The target here is a MarR-family transcriptional regulator from Kocuria, and the sequence may be one domain of the full protein. MarR-family proteins typically bind DNA to control gene expression. The binder is a nanobody. Both chains are numbered straight through from the first residue shown, so the nanobody numbers won't match the usual antibody schemes.

Target: MTTAPDTDPRSLPSDADEPGDSPSTAAGTGGAGDGVDWLSAHEETVWRRWLAVSSRIPAALSSQLQSDSGLSLQDYDVLVMLNDSESSSCRITELAGLLDWERSRMSHHLTRMEKRGLIARSAAPDDGRAQLAQLTEAGRQALAAAAPGHLGAVRRSFFDALDAQDIEDLDRITSRIARKLDIRRPDCAPID

Starting nanobody: DVQLQASGGGSVQAGGSLRLSCVASQNIVSKFEMGWYRQVPGSQRERVALIDGDKITYAGSVEGRFTISRDNAKNSIYLQMNNLKPEDSAVYYCRAKGFIAYWGQGTQVTVSS

Backbone model:
Amino acid sequence: MTTAPDTDPRSLPSDADEPGDSPSTAAGTGGAGDGVDWLSAHEETVWRRWLAVSSRIPAALSSQLQSDSGLSLQDYDVLVMLNDSESSSCRITELAGLLDWERSRMSHHLTRMEKRGLIARSAAPDDGRAQLAQLTEAGRQALAAAAPGHLGAVRRSFFDALDAQDIEDLDRITSRIARKLDIRRPDCAPID
Amino acid sequence: DVQLQASGGGSVQAGGSLRLSCVASQNIVSKFEMGWYRQVPGSQRERVALIDGDKITYAGSVEGRFTISRDNAKNSIYLQMNNLKPEDSAVYYCRAKGFIAYWGQGTQVTVSS
């Protein structure tokens, strides 16, 4: 199971500059160093920008969805996961794992979505204790209505700032980090 | 809003052929993963054939008998189904997966022995 880091502004800020010791290019590993692999100033700048971008984009997308469709980003994410699965359904525990949510949070959110008619619950046929979330026709229609505007927001917030080379670089960079974090893109049902 | 319209289903004797068509309402066939799925009542949907860029894959049960193709100018995909068997009887659905997945309404194929 892989957990992608969410937007956490408490990721290690650089306080390495406070100790007052002069850096030494000749001392290498032998000085009074404590073994901390401090970020460079450039690395810190890039890291802080990554954090800022990673928090602003979901916020913009959430605002757009609410304004245009009355869906939360959480509603949308659940609807997409179900819609894109071949069975239009998913075990609730699997759905929580795929979206990196805590299980009780997922259960409460699905209860609210069910009351709105967007999903339905049922017992899993292979394990009566397990629950499935099933996409309803109303949920499918709500997603289909929301998707064009949401795509527009994704383009405005992210892709419009990038050229083709930037997209290739980003693909390479995010793939390396995702591999390090053991991030996968599984669906609720086998797809291939 | 993307809509997919599947057609070409019908009844045929075993050993016969049918050609299914799926027309998309927007210019997406060249960009999206396109595919055919089928479903028998009471069963889960089964993937039949996918086309994504240059990559084509088939379910083992239809390989050698079915051929998926596309025509970007007509914004369409096709499924040529040869040497049909009674177990090929199902509702056939086309699917387009891009930003989200879209499904057609389906077209019934019935193969009699």

The start sits on the target with two kinds of contact. On the greasy side, Phe99 in the binder's CDR3 packs on the target's His150, Leu151 and Val154, while its neighbor Ile100 packs on the target's Leu143 and Ala147. On the polar side, binder Arg95 hydrogen-bonds to the backbone of target Asp84, and the backbone of binder Ala101 hydrogen-bonds to target Asn83 and Asp84. Binder Lys97 rests against that same Asp84. Framework residues Tyr37, Arg47 and Trp103 gather around target Glu86: Tyr37 with a hydrogen bond, Arg47 with a salt bridge, Trp103 by packing.

Keep in mind that every structure and every binding change below is computed, and none has been confirmed by measurement. Each round is compared with the current lead, which at this point is the start.

The first round is T57N, in CDR2. Here is the predicted call: binding is flat, so the lead stays as it was. Thr57 has no steady contact with the target, and neither does Asn57. Elsewhere, binder Gln44 picks up a hydrogen bond to the backbone of target Ile191 and packs on it. My inference is that trading one small polar side chain for another changes little where neither reaches the target.

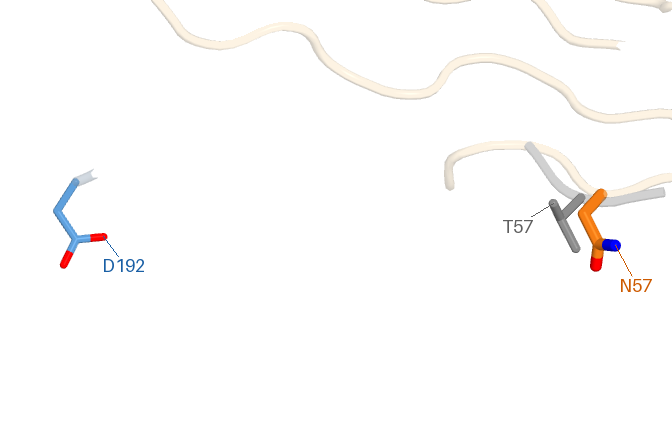
Close-up of T57N beside the target's Asp192, with the old side chain in gray, the new one in orange and the target in blue. In every panel, a dashed line is a polar contact in that particular model; the discussion ignores those that don't recur across predictions.

Next round: F99R, in the middle of CDR3. Benchmarked against the current lead, this variant is predicted to rank far lower for binding, and it is dropped. Phe99 was lying on target residues His150, Leu151 and Val154. With Arg99 the model no longer settles on a trustworthy arrangement, so there are no new contacts to read. A likely reason is that a charged side chain is a poor substitute for an aromatic ring on a mostly greasy patch.

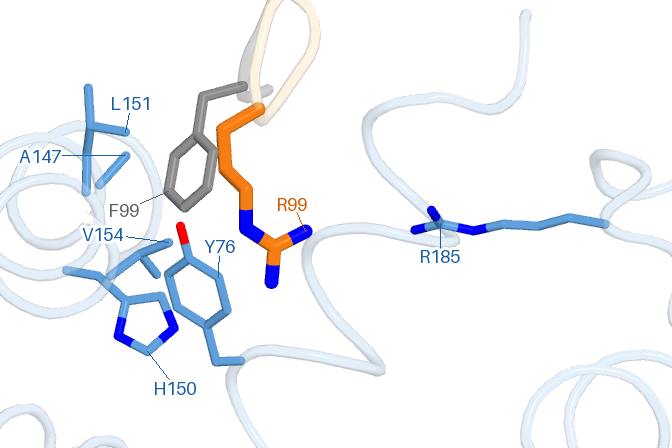
Close-up of F99R, with the target's Tyr76, Ala147, His150, Leu151, Val154 and Arg185 drawn.

The following round returns to CDR2 with T57D. Carrying it, the complex is predicted to be about as stable as the current lead, which stays in place. Asp57, like Thr57, makes no steady contact with the target. Binder Gln44 again packs on target Ile191, this time without the hydrogen bond. Even adding a negative charge seems to matter little here, plausibly because the side chain isn't engaged with the target.

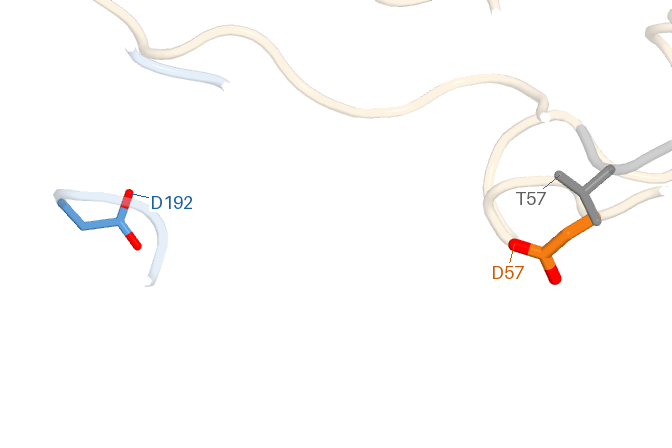
Close-up of T57D, with the target's Asp192 drawn.

Now I100F, next door to Phe99. Status: predicted affinity is severely diminished versus the current lead, so the swap is not kept. Ile100 packs on the target's Leu143 and Ala147. Phe100 is just as greasy, yet the model loses any reliable placement of the binder. Size is the plain difference, so I'd infer that the space around Ile100 doesn't easily take a bulky ring.

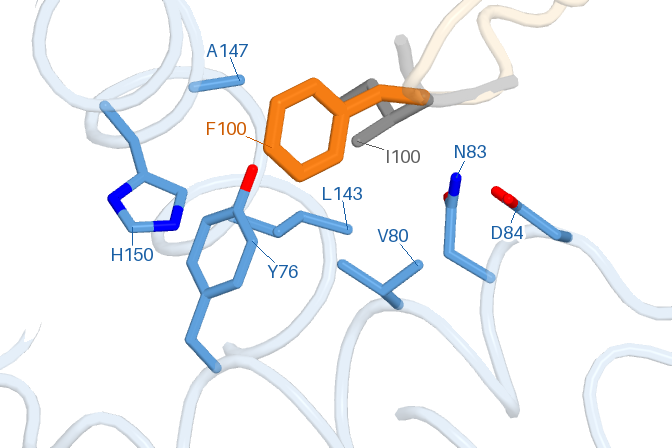
Close-up of I100F, laid onto the earlier design's pose, with the target's Tyr76, Val80, Asn83, Asp84, Leu143, Ala147 and His150 drawn.

Back at position 99, the round is F99I. Here is the predicted call: binding is down, and by a lot. The lead is unchanged. Phe99's packing on target His150, Leu151 and Val154 has no dependable replacement, because the pose with Ile99 can't be trusted. Isoleucine is hydrophobic, so greasiness alone doesn't appear to be enough; the missing aromatic ring is the likely problem.

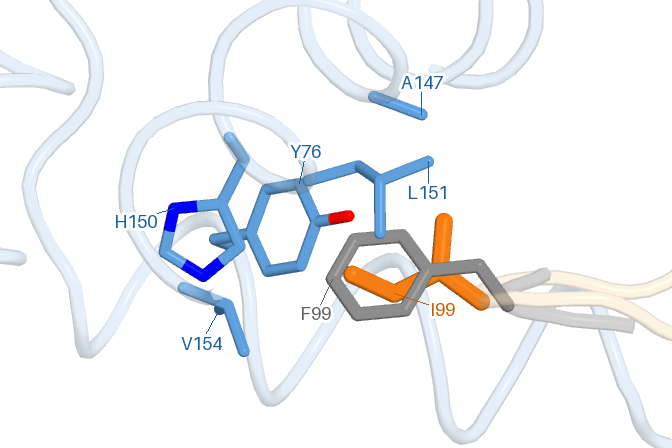
Close-up of F99I, with the target's Tyr76, Ala147, His150, Leu151 and Val154 drawn.

The next round makes two CDR2 swaps together, D52K and T57E. Benchmarked against the current lead, the double variant is predicted to rank higher for binding, and it becomes the new lead. Neither position makes a steady target contact before or after. The visible gains are elsewhere: binder Gln44 packs on target Ile191, and binder Lys97 forms a salt bridge with target Asp187. The contacts don't show how the swaps would produce the gain, and nothing here separates one from the other.

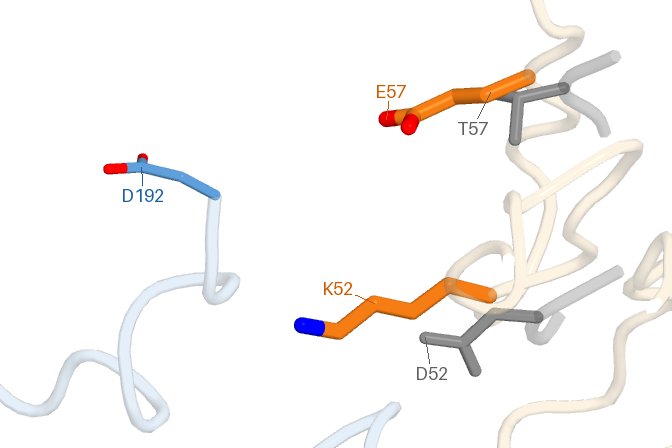
Close-up of D52K and T57E, with the target's Asp192 drawn.

On that new background comes F99D. Carrying it, the complex is predicted to be far less stable than the current lead, so it goes no further. In this lead, Phe99 packs on target Ala147 as well as His150, Leu151 and Val154; Asp99 keeps only Leu151. Binder Ile100 gains packing on target Val80, but Tyr37 loses its hydrogen bond to target Glu86 and Lys97 loses its salt bridge with target Asp187. A small, charged side chain is probably a bad match for this greasy surface.

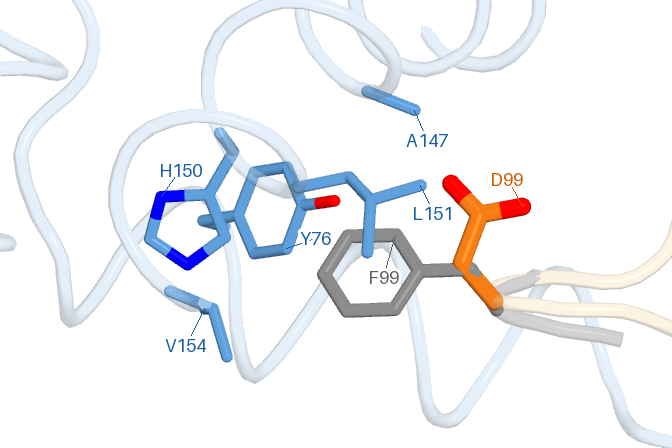
Close-up of F99D, with the target's Tyr76, Ala147, His150, Leu151 and Val154 drawn.

Same position, another round: F99S. Status: predicted affinity is greatly diminished versus the current lead, which is retained. Ser99 gives up all four of Phe99's packing partners and only grazes the target's Val80 and Asp84. Binder Lys97 does gain a salt bridge with target Asp84, but Tyr37 loses its hydrogen bond to Glu86, and binder Lys31 ends up near target Arg155, positive facing positive. Serine is probably too small and too polar to replace the ring.

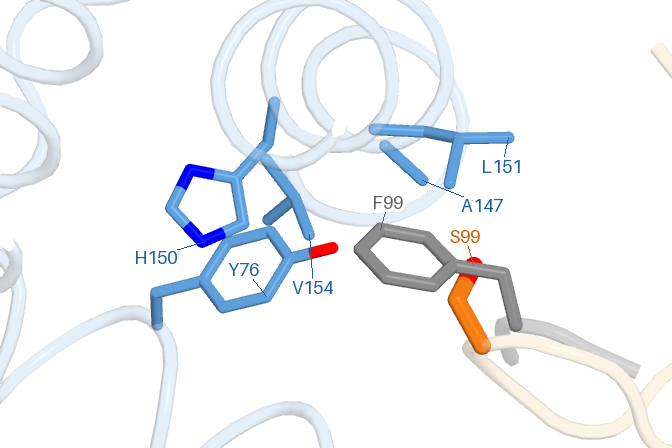
Close-up of F99S, with the target's Tyr76, Ala147, His150, Leu151 and Val154 drawn.

F99L is the gentler version of the question. Here is the predicted call: binding is sharply down, and the lead holds. Leu99 still packs on target His150 and Leu151, but loses Ala147 and Val154. Binder Lys97 trades its packing on target Asp84 for a salt bridge with it, while Tyr37 again loses its hydrogen bond to Glu86. As with isoleucine, a greasy side chain without the aromatic ring seems to fall short.

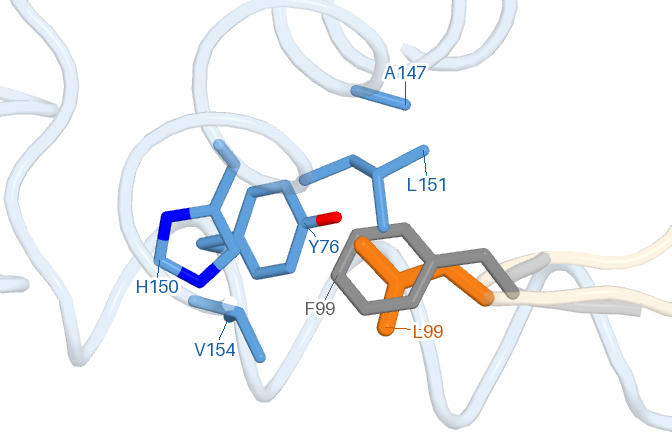
Close-up of F99L, with the target's Tyr76, Ala147, His150, Leu151 and Val154 drawn.

This round pairs I28V in CDR1 with A101S in CDR3. Benchmarked against the current lead, the pair is predicted to rank lower for binding, so neither swap is carried. Position 28 has no steady target contact either way. Ser101 keeps the backbone hydrogen bonds to target Asn83 and Asp84 and adds one from its side chain to Asp84. Binder Trp103 also gains a hydrogen bond to the backbone of Asn83. Against that, Tyr37 loses its hydrogen bond to Glu86, and Lys97 loses both its packing on Asp84 and its salt bridge with Asp187. Those losses may outweigh the gains, but the pair can't be split into individual effects.

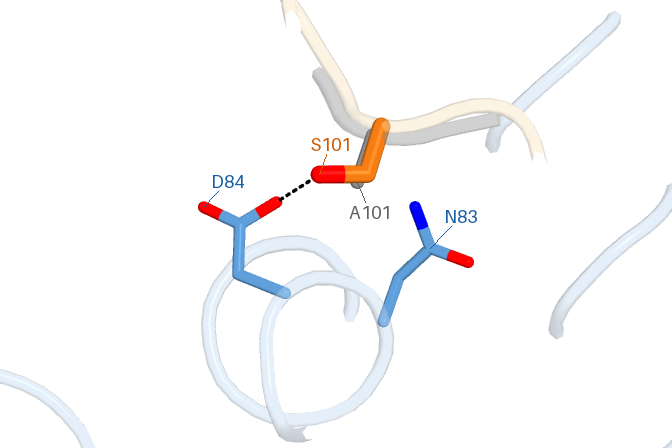
Close-up of the A101S half of the pair, with the target's Asn83 and Asp84 drawn.

Next, E33P in CDR1. Carrying it, the complex is predicted to be more stable than the current lead, and it takes over as lead. Glu33 doesn't touch the target steadily, and neither does Pro33. Around it, binder Lys97 swaps its salt-bridge partner from target Asp187 to Asp84, and Trp103 gains a hydrogen bond to the backbone of Asn83. Both of those contacts also turned up in variants predicted to be worse, so they don't explain the gain on their own.

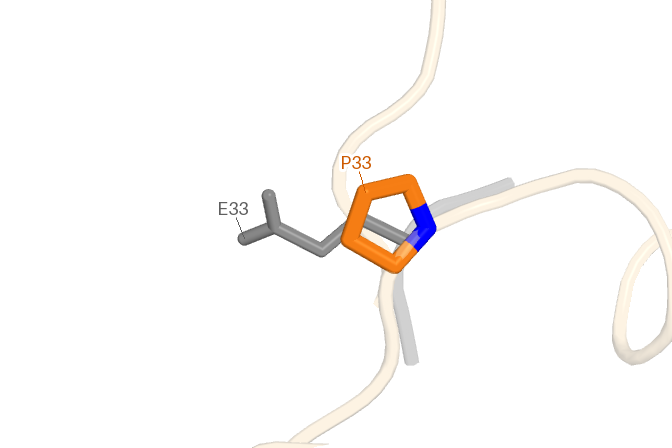
Close-up of E33P, where no target residue is close enough to be drawn.

The round after that is K55D, in CDR2. Status: predicted affinity is improved over the current lead, so K55D is carried forward. This is a full charge reversal at a position with no steady target contact before or after. What changes is in the framework: binder Arg45 now hydrogen-bonds to the backbone of target Glu86 and packs on Ser87. Any influence of Asp55 would have to be indirect, and the contacts don't show its route.

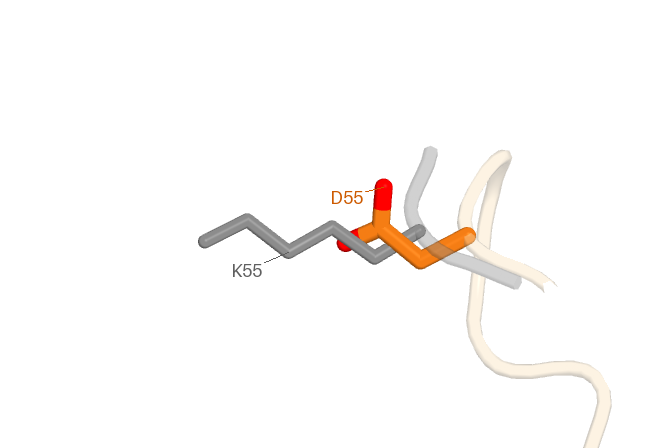
Close-up of K55D, where no target residue is close enough to be drawn.

Two CDR3 swaps come together here, R95L and F99K. Here is the predicted call: binding is steeply down, and the lead stays put. In this lead, Arg95 holds the backbone of target Asp84 and also forms a salt bridge with Glu86, while Phe99 packs on His150, Leu151 and Val154. The double variant has no dependable pose, so its contacts can't be read. Leucine can't replace arginine's charge, and lysine can't replace the aromatic ring; either could contribute, and the round doesn't say how much.

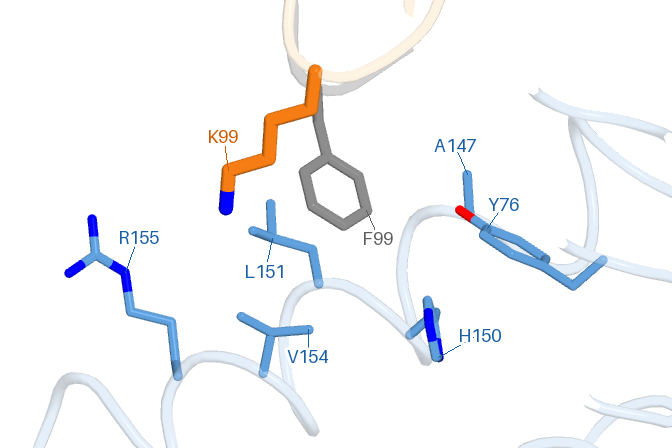
Close-up of the F99K half of the pair, laid onto the earlier design's pose, with the target's Tyr76, Ala147, His150, Leu151, Val154 and Arg155 drawn.

Another pair: R95Y with A101P. Benchmarked against the current lead, it is predicted to rank far lower for binding and is discarded. Arg95's two polar contacts and Ala101's backbone hydrogen bonds to target Asn83 and Asp84 are all at stake, and again the model finds no placement worth trusting. Tyrosine lacks arginine's positive charge and proline restricts the backbone, so both are plausible culprits, but the blame can't be divided.

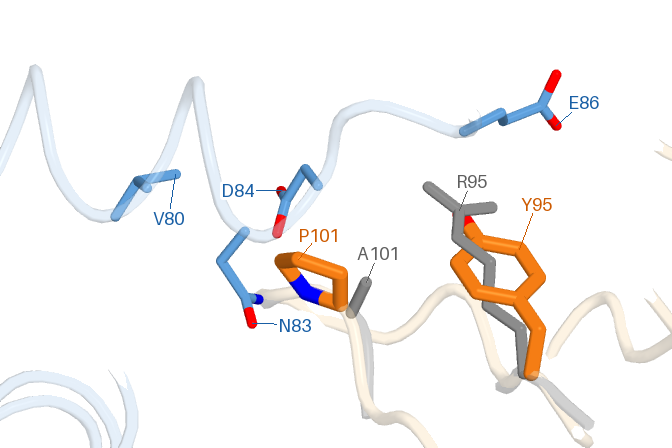
Close-up of R95Y and A101P, laid onto the earlier design's pose, with the target's Val80, Asn83, Asp84 and Glu86 drawn.

R95V tests position 95 alone. Carrying it, the complex is predicted to be less stable than the current lead, which remains. Val95 packs on target Ile191, but the hydrogen bond to Asp84's backbone and the salt bridge with Glu86 are gone. Nearby, Tyr37 and Arg47 also lose their polar contacts with Glu86, and Arg45 loses its packing on Ser87. The simple inference is that an uncharged, greasy side chain can't do arginine's job beside an acidic residue.

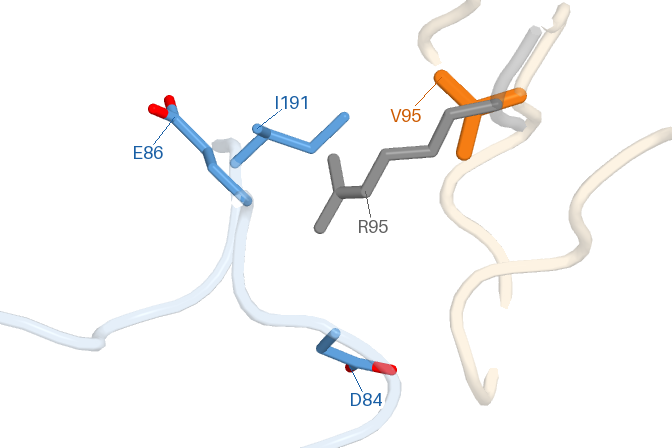
Close-up of R95V, with the target's Asp84, Glu86 and Ile191 drawn.

Then L50M, in CDR2. Status: predicted affinity is retained from the current lead, with no real change, so the swap isn't adopted. Leu50 makes only marginal contact with target Asp192, and Met50 makes no steady contact at all. Both are hydrophobic and similar in size, which probably explains why so little changes.

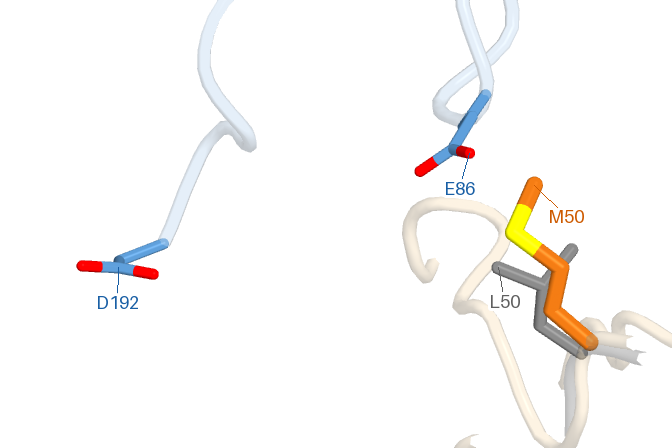
Close-up of L50M, with the target's Glu86 and Asp192 drawn.

That leaves the lead carrying D52K, T57E, E33P and K55D as the best design overall, predicted to bind far better than the start.

Final nanobody: DVQLQASGGGSVQAGGSLRLSCVASQNIVSKFPMGWYRQVPGSQRERVALIKGDDIEYAGSVEGRFTISRDNAKNSIYLQMNNLKPEDSAVYYCRAKGFIAYWGQGTQVTVSS

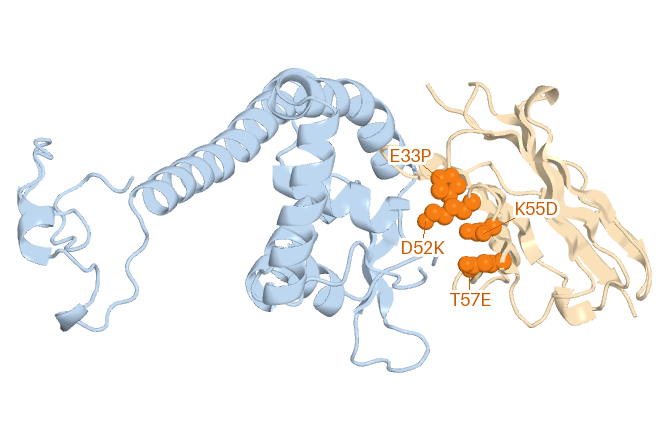
The whole final complex, with the target in pale blue, the binder in pale orange and the side chains that differ from the start as orange spheres.

So what does this target want from a binder? The predictions favor keeping Phe99 on the patch formed by target His150, Leu151 and Val154. Arginine, isoleucine, aspartate, serine and leucine all did far worse there, as did lysine alongside R95L. An aromatic ring looks like the need, though no other aromatic was tried. Beside it, keep Ile100 against target Leu143 and Ala147, and avoid phenylalanine there.

Around the target's Asp84 and Glu86, the predictions favor a positive charge at binder position 95. Valine alone was worse; leucine and tyrosine also went with large losses, but only in pairs. At position 101, small alanine with its backbone hydrogen bonds to target Asn83 and Asp84 is the safe choice. Serine and proline there both came with losses, though never on their own. In the final model, Tyr37, Arg45, Arg47, Lys97 and Trp103 also line this polar edge, and Gln44 reaches target Ser87 and Ser89. None of those was swapped, so keeping them is sensible but untested.

Away from direct contact, there's more freedom. Asparagine or aspartate at 57 and methionine at 50 were roughly neutral, while E33P, K55D and the D52K/T57E pair were favored for reasons the contacts don't make clear. The predictions favor holding the CDR3 anchors fixed and exploring those outer positions.